Redesigning a minibinder for DNA polymerase III subunit theta

The target is DNA polymerase III subunit theta from Enterobacterales: MSHNIAARSKEERDKVNVDLAASGVAYKERLNMPVIAFEVQNQQPTHLQEYFVERLQFYRSVSAKYPKGADPIYAKKEDSK

The starting binder is: SLREIALRLLDIAAEDGGMSEEDFEYLREIIEEAKSDEKLIMVAMYLVGLYEDEIEERRGEEGVKEAESIMDEAMKEYLALNQ

Folding the sequences together gives this model.
């Protein structure tokens, strides 16, 4: 019954949301799905838009481990032939 | 489902990635309240990005491979649902 989740500050929530948005752009780019990073950046709070750019670069490097999207259904090949 | 996959990644981050209880509860709420596949895949990538290094420190390559395999599953499922 631990419901003393103090509300995270607005700034902490905003940073989580910016990180989530950046991860979203990175995975779509990796999968060759439609996304415009600049439009997503503009949706972030003005004071966090540089943070968004930094996080986007980070998540782009993370996403590089996964299938690249010239073939958008490439994933795990459990029965590759 | 994507929600179940995101929850599996959350469990790994909590057990092997050094996630605080406060962060665990917050991210669990985000996953449980998500209303779209996009939100769920966003959280999955977020978890891998933030916790993979600490997972590696605690469980080595085995932990990283497990987390990456789950993320691969998430990306595949997202594409199948949202192509």
């Amino acid at each position: 019954m631990s419901h003393n989740i103090a509300a995270r500050s607005k700034e902490e929530r905003d940073k989580v949301n910016v990180d989530l948005a950046a991860s979203g752009v990175a995975y779509k780019e990796r999968l060759n799905m439609p996304v415009i990073a600049f439009e997503v950046q503009n949706q972030q709070p003005t004071h966090l838009q540089e943070y968004f750019v930094e996080r986007l670069q980070f998540y782009r490097s993370v996403s590089a481990k996964y299938p690249k999207g010239a073939d958008p259904i490439y994933a795990k090949k459990e029965d590759s032939k | 489902s994507l929600r179940e996959i995101a929850l599996r990644l959350l469990d790994i981050a909590a057990e092997d990635g050094g996630m605080s209880e406060e962060d665990f509860e917050y991210l669990r709420e985000i996953i449980e309240e998500a209303k779209s596949d996009e939100k769920l895949i966003m959280v999955a990538m977020y978890l891998v990005g933030l916790y993979e290094d600490e997972i590696e420190e605690r469980r080595g390559e085995e932990g990283v491979k497990e987390a990456e395999s789950i993320m691969d599953e998430a990306m595949k499922e997202y594409l199948a649902l949202n192509q």

All structures and binding changes here are computed predictions, not laboratory measurements.

What does replacing Y with M at position 26, M with V at 42 and E with D at 73 do to the starting binder's affinity?

Result: Predicted affinity falls, so the start remains the running best. Binder M26 still lies against target R13 and V16, and position 73 has no lasting contact. Binder V42 keeps target L20 and G24 but loses a backbone hydrogen bond to S23. Short, branched valine may seat this third helix less well.

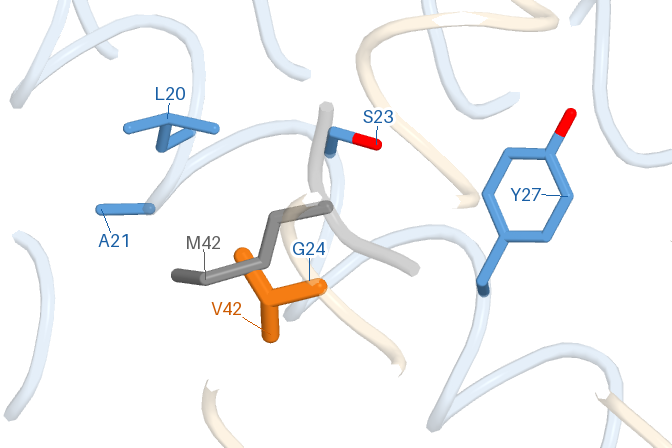
M to V at position 42 near target L20, S23 and G24, with the old side chain gray, the new one orange and target residues blue. Only one of the repeated predictions is pictured each time, with dashes for its possible hydrogen bonds; the text counts only contacts that most of the models share.

What happens to affinity with D to M at position 23, I to M at 41 and A to L at 74?

Result: Predicted affinity rises, and this candidate becomes the running best. Position 23 trades a salt bridge with target R8 for a brush with V16, while 74 has no steady partner. Binder M41 meets target Y27 as isoleucine did, perhaps fitting the ring more flexibly. Elsewhere, binder L50 and K76 gain contact with target Y59 and I73, respectively. No single replacement can be credited.

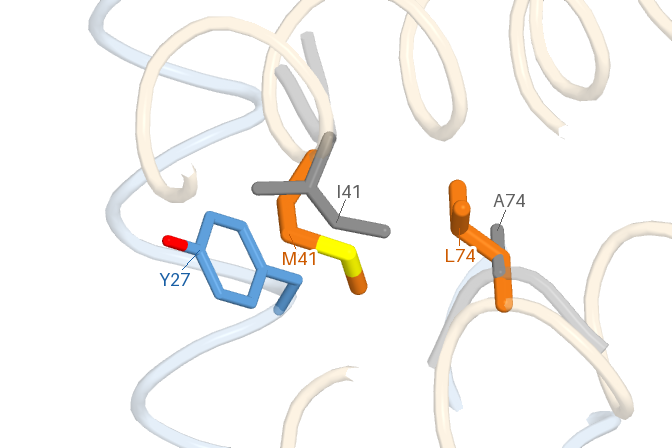
I to M at position 41 and A to L at 74, with target Y27.

Tighter or looser binding after E to N at position 33 and E to I at 68?

Result: Much looser, by prediction, with no reliable placement of the binder. Binder E33 has no steady target contact, whereas E68 rests against target Y66, next to K65. Losing an acid near that lysine is the likelier cause.

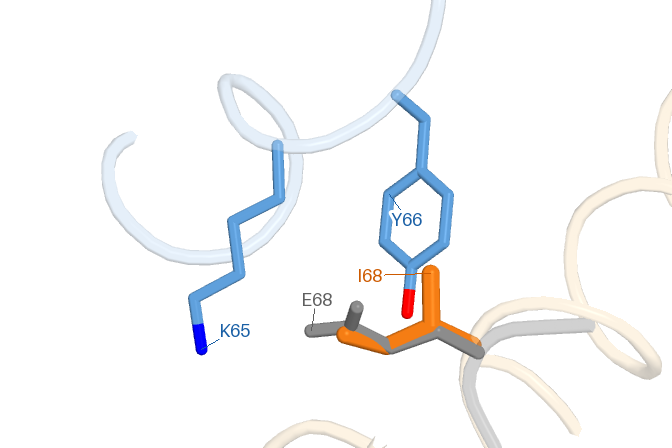
E to I at position 68, overlaid on the earlier pose beside target K65 and Y66.

Is a candidate with M to Q at position 45, V to A at 48 and N to L at 82 expected to keep, gain or lose binding?

Result: It is expected to lose a great deal, and its pose is uncertain. In the running best, M45 nestles among target S23, Y27, V62 and S63, while positions 48 and 82 only graze the target. Polar glutamine may suit that niche poorly.

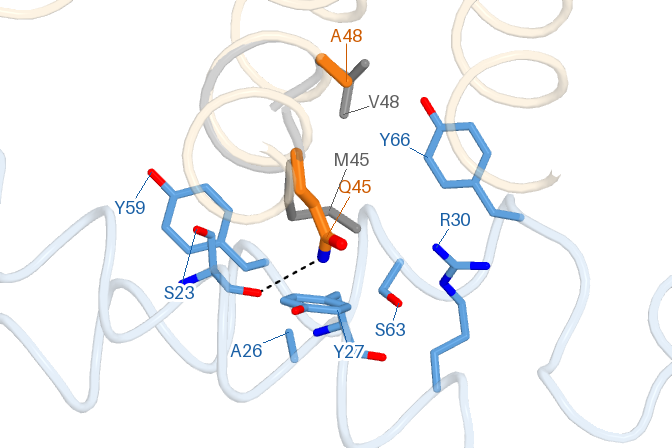
M to Q at position 45 and V to A at 48, with target S23, Y27, S63 and Y66.

What do M to I at position 23, L to F at 50 and E to R at 68 do to affinity?

Result: They lower predicted affinity. Binder I23 gains fuller contact with target E12 and V16, but position 50 moves from target Y59 to charged D19, a poor partner for phenylalanine. Binder R68 also brings positive charge near target K65. Either mismatch could outweigh the gain.

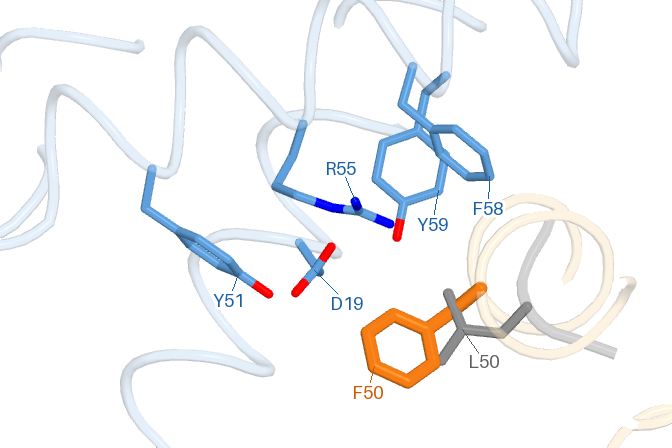
L to F at position 50, with target D19, R55 and Y59.

What happens to affinity when M to L is introduced at both positions 41 and 42?

Result: Predicted affinity falls sharply, and no dependable complex emerges. In the running best, M41 lies on target Y27, while M42 meets target L20 and makes a backbone hydrogen bond to S23. Leucine is also hydrophobic, so shape or reach probably matters here.

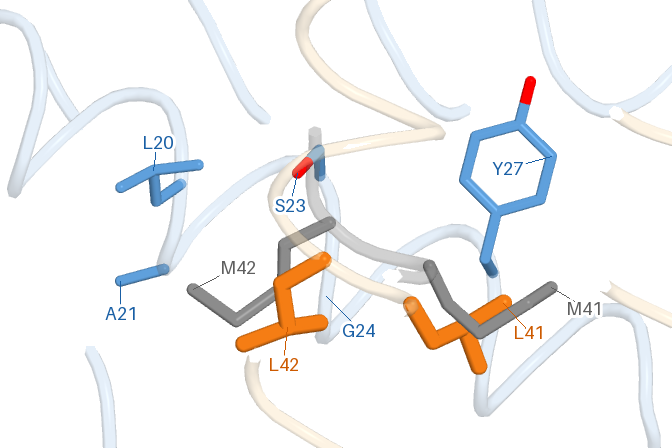
M to L at positions 41 and 42, with target L20, S23 and Y27.

Tighter or looser after Y to D at position 26, M to F at 41 and M to V at 42?

Result: Far looser in the prediction, with the pose unresolved. The candidate removes the ring that covers target R13 and V16, along with the methionines facing target Y27 and L20. Any of these losses could contribute.

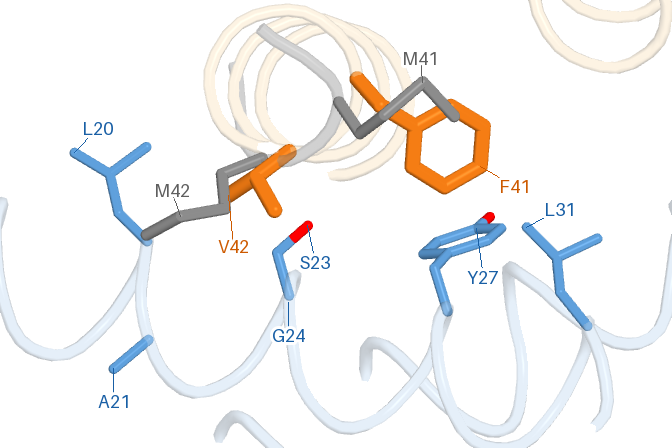
M to F at position 41 and M to V at 42, with target L20, G24 and Y27.

Should we expect L to A at position 50 and E to K at 52 to preserve, strengthen or weaken binding?

Result: Binding is expected to weaken greatly. Small binder A50 only skims target F58 and Y59, where leucine sits against Y59. Binder K52 replaces a salt bridge to target K65 with neighboring positive charges, which probably repel.

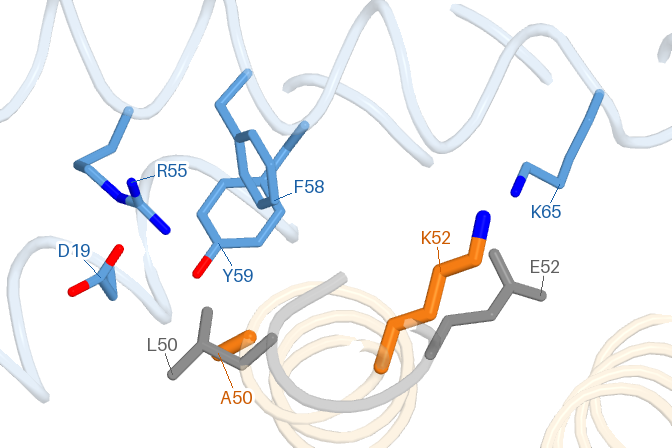
L to A at position 50 and E to K at 52, with target F58, Y59 and K65.

What do E to V at position 38, V to K at 43 and Y to R at 78 do to affinity?

Result: They lower predicted affinity steeply, leaving no trustworthy pose. Binder E38 and V43 make only light contacts, but Y78 hydrogen-bonds to target Y27 and lies against Y27, L31 and M33. Putting a charge on that largely hydrophobic patch is a plausible cause.

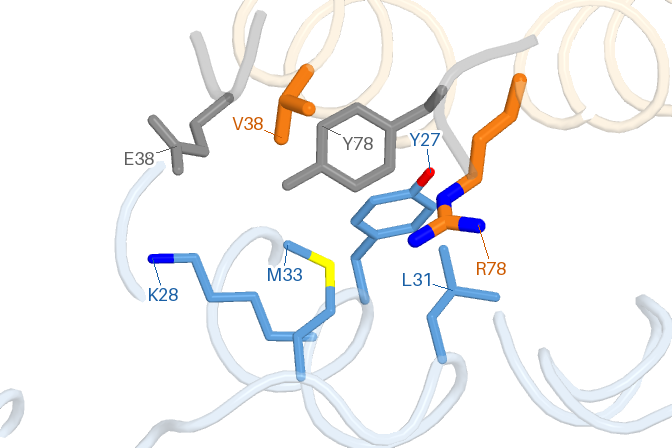
Y to R at position 78 and E to V at 38, with target Y27, K28, L31 and M33.

What happens to affinity with I to K at position 5 and L to E at 50?

Result: Predicted affinity rises, and both replacements pass into the new running best. Position 5 has no steady target contact before or after. Binder E50 exchanges leucine's contact with target Y59 for a salt bridge to R55, which may outweigh its closeness to the target's acidic D19. Binder Y26 also gains a hydrogen bond to target N17.

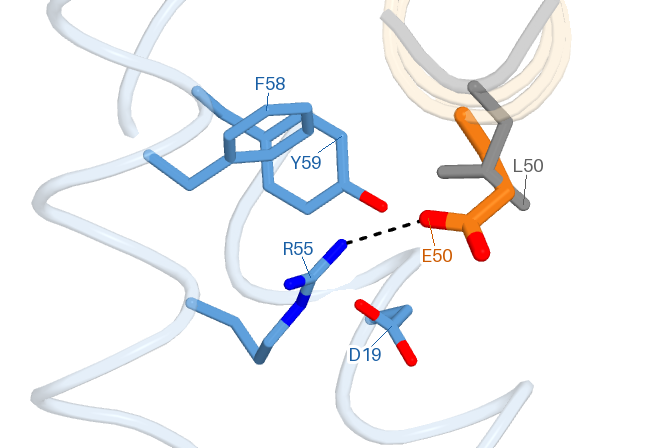
L to E at position 50, with target D19, R55 and Y59.

Tighter or looser after L to V at position 27, E to F at 38 and M to Y at 75?

Result: Looser, as modelled. Position 27 still grazes target V16. Binder F38 spreads beyond target K28 to G24, Y27, L31 and M33, and binder Y75 hydrogen-bonds to the backbone of target P67. However, the binder shifts and its M45 loses target S23 and V62, suggesting that the new rings disturb the central fit.

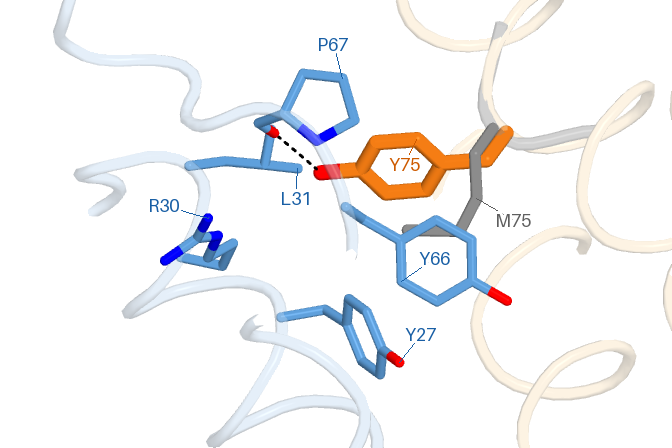
M to Y at position 75 near target Y27, Y66 and P67, with the old binder overlaid on the new pose.

Is a candidate with M to W at position 41 and M to V at 71 likely to keep, gain or lose binding?

Result: A large loss is predicted. Binder W41 reaches beyond target Y27 to K28 and L31, but the shorter V71 lets go of target Y66. Binder M42 and M45 both lose interactions with target S23, so tryptophan may be wedging their helix away.

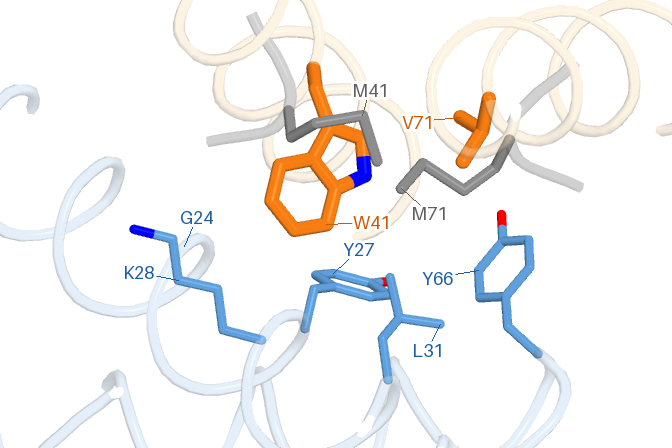
M to W at position 41 and M to V at 71, with target Y27, K28, L31 and Y66.

What do M to F at position 45 and M to A at 71 do to affinity?

Result: They greatly lower predicted affinity. Binder F45 keeps methionine's partners and adds target Y66, but binder A71 hardly reaches that ring and D72 loses it. Both candidates that shorten position 71 fare badly, hinting that its length matters, though neither isolates it.

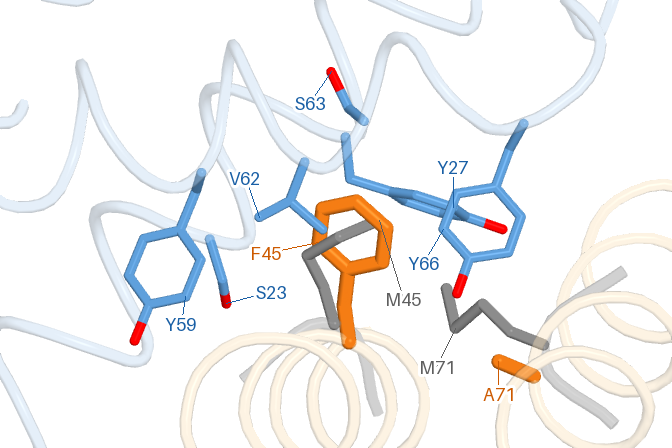
M to F at position 45 and M to A at 71, with target Y27, V62 and Y66.

What happens to affinity with E to L at position 22, M to Y at 41 and G to F at 49?

Result: Computed affinity drops steeply, and the binder cannot be placed reliably. Leucine cannot make binder E22's hydrogen bond to target S9, and tyrosine adds bulk opposite target Y27. Binder G49 already brushes target F58, Y59 and V62, so a ring may not fit there.

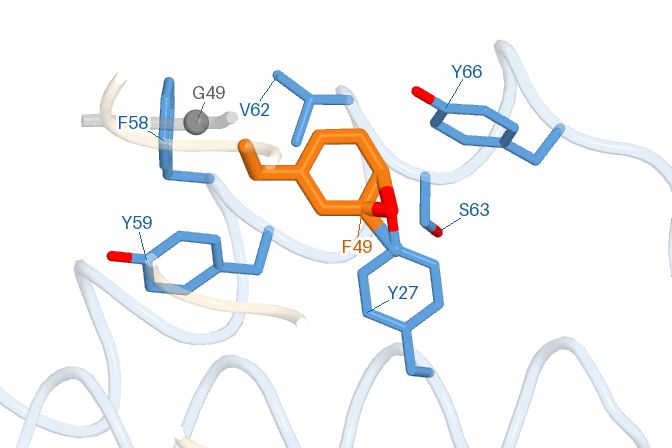
G to F at position 49, with target F58, Y59 and V62.

Tighter or looser after E to D at position 22 and L to K at 79?

Result: Neither, really, by prediction, so the running best stands. Binder D22 loses the hydrogen bond to target S9. Binder K79 keeps leucine's contacts with target L31 and Y74, adds G69 and hydrogen-bonds to the L31 backbone. The effects may cancel, or both may be small.

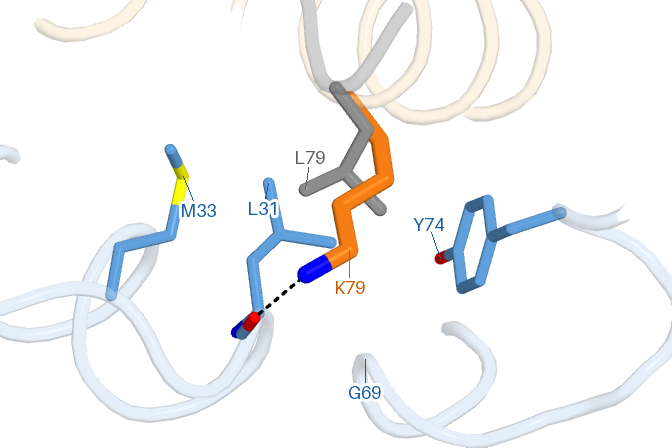
L to K at position 79, with target L31, G69 and Y74.

Should binding hold, improve or decline with E to L at position 50, E to P at 68 and L to I at 79?

Result: It is predicted to decline sharply. Binder I79 still meets target L31 and Y74, but positions 50 and 68 lose their salt bridges to target R55 and K65. Proline may also distort the binder's fourth helix.

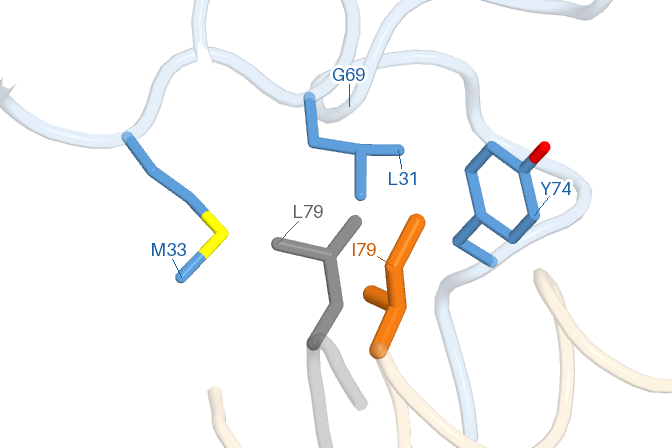
L to I at position 79, with target L31 and Y74.

What do D to E at position 11 and K to E at 76 do to affinity?

Result: Nothing meaningful; predicted affinity holds steady and neither replacement is kept. Position 11 has no lasting target contact, and 76 leans on target Y74 with either charge, suggesting that the side chain's carbon stretch provides the contact.

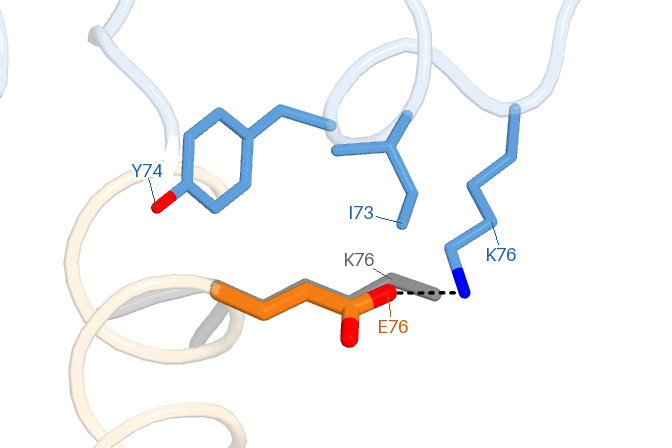
K to E at position 76, with target I73 and Y74.

What happens to affinity with M to I at position 41, G to A at 49 and L to M at 79?

Result: Predicted affinity falls a long way. Binder A49 presses on target Y59 and V62, and binder M79 adds target G69. Yet binder I41 leaves target Y27, and binder M45 loses target V62. Isoleucine does reach Y27 in the starting design, so crowding by the added methyl at 49 may contribute.

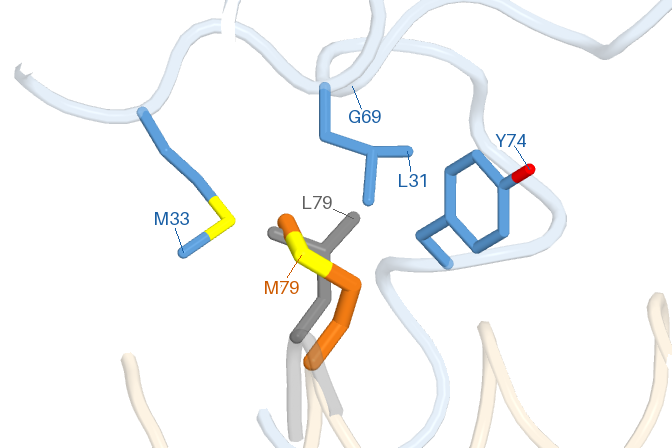
L to M at position 79, with target L31, G69 and Y74.

Tighter or looser after M to L at position 41, E to I at 68 and K to E at 76?

Result: Much looser, as computed. Binder L41 and E76 lose steady contact with the target. Binder I68 touches target Y66 and K68, but the salt bridges from positions 52 and 68 to target K65 disappear. Since E76 is tolerated in an earlier candidate, suspicion falls on the other replacements.

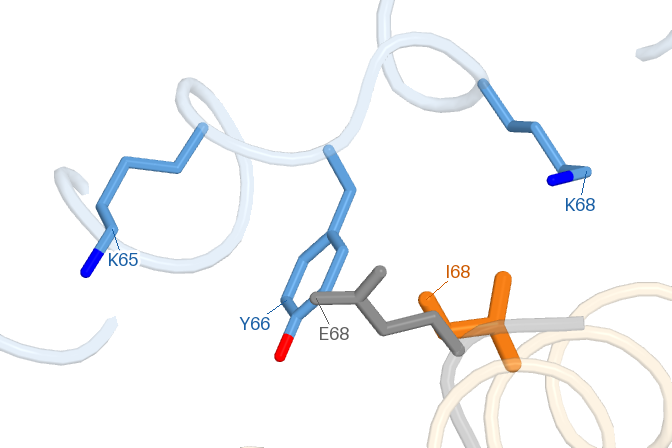
E to I at position 68, with target K65, Y66 and K68.

The best design overall carries I to K at position 5, D to M at 23, I to M at 41, L to E at 50 and A to L at 74. Its interface is confidently modelled, and it is predicted to bind far better than the start.

Its sequence is: SLREKALRLLDIAAEDGGMSEEMFEYLREIIEEAKSDEKLMMVAMYLVGEYEDEIEERRGEEGVKEAESIMDELMKEYLALNQ

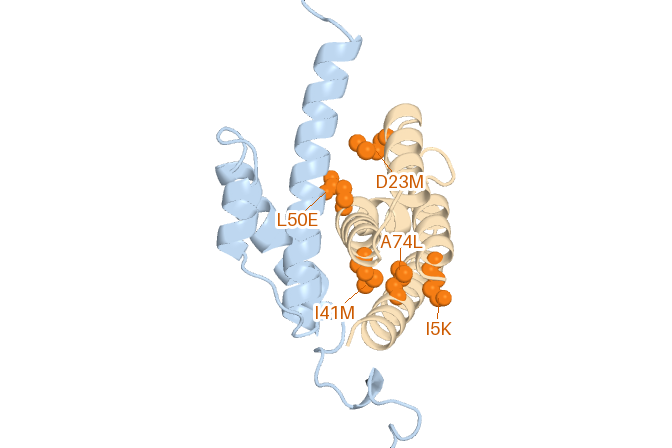
The final complex, with the target pale blue, the binder pale orange and side chains that differ from the start as orange spheres.

For this target, the predictions favor flexible, unbranched hydrophobic side chains at the center of the interface: binder M41 on target Y27, M42 on target L20 and G24, M45 among target S23, Y27, V62 and S63, and binder M71 and M75 on target Y66. Tyrosines on either side combine packing with hydrogen bonds, binder Y26 at target R13, V16 and N17, and binder Y78 at target Y27, L31 and M33. Glutamates are favored at binder position 50, opposite target R55, and at 52 and 68, opposite target K65. Binder positions 76 and 79 appear more forgiving.

The predictions disfavor branched or aromatic substitutes for the central methionines, a polar residue at binder position 45, anything larger than glycine at 49, a shorter side chain at 71, and positive charge facing target K65. These preferences are inferred from replacements made together, but a pattern recurs: extra contacts do not improve predicted binding when the central packing is lost along the way.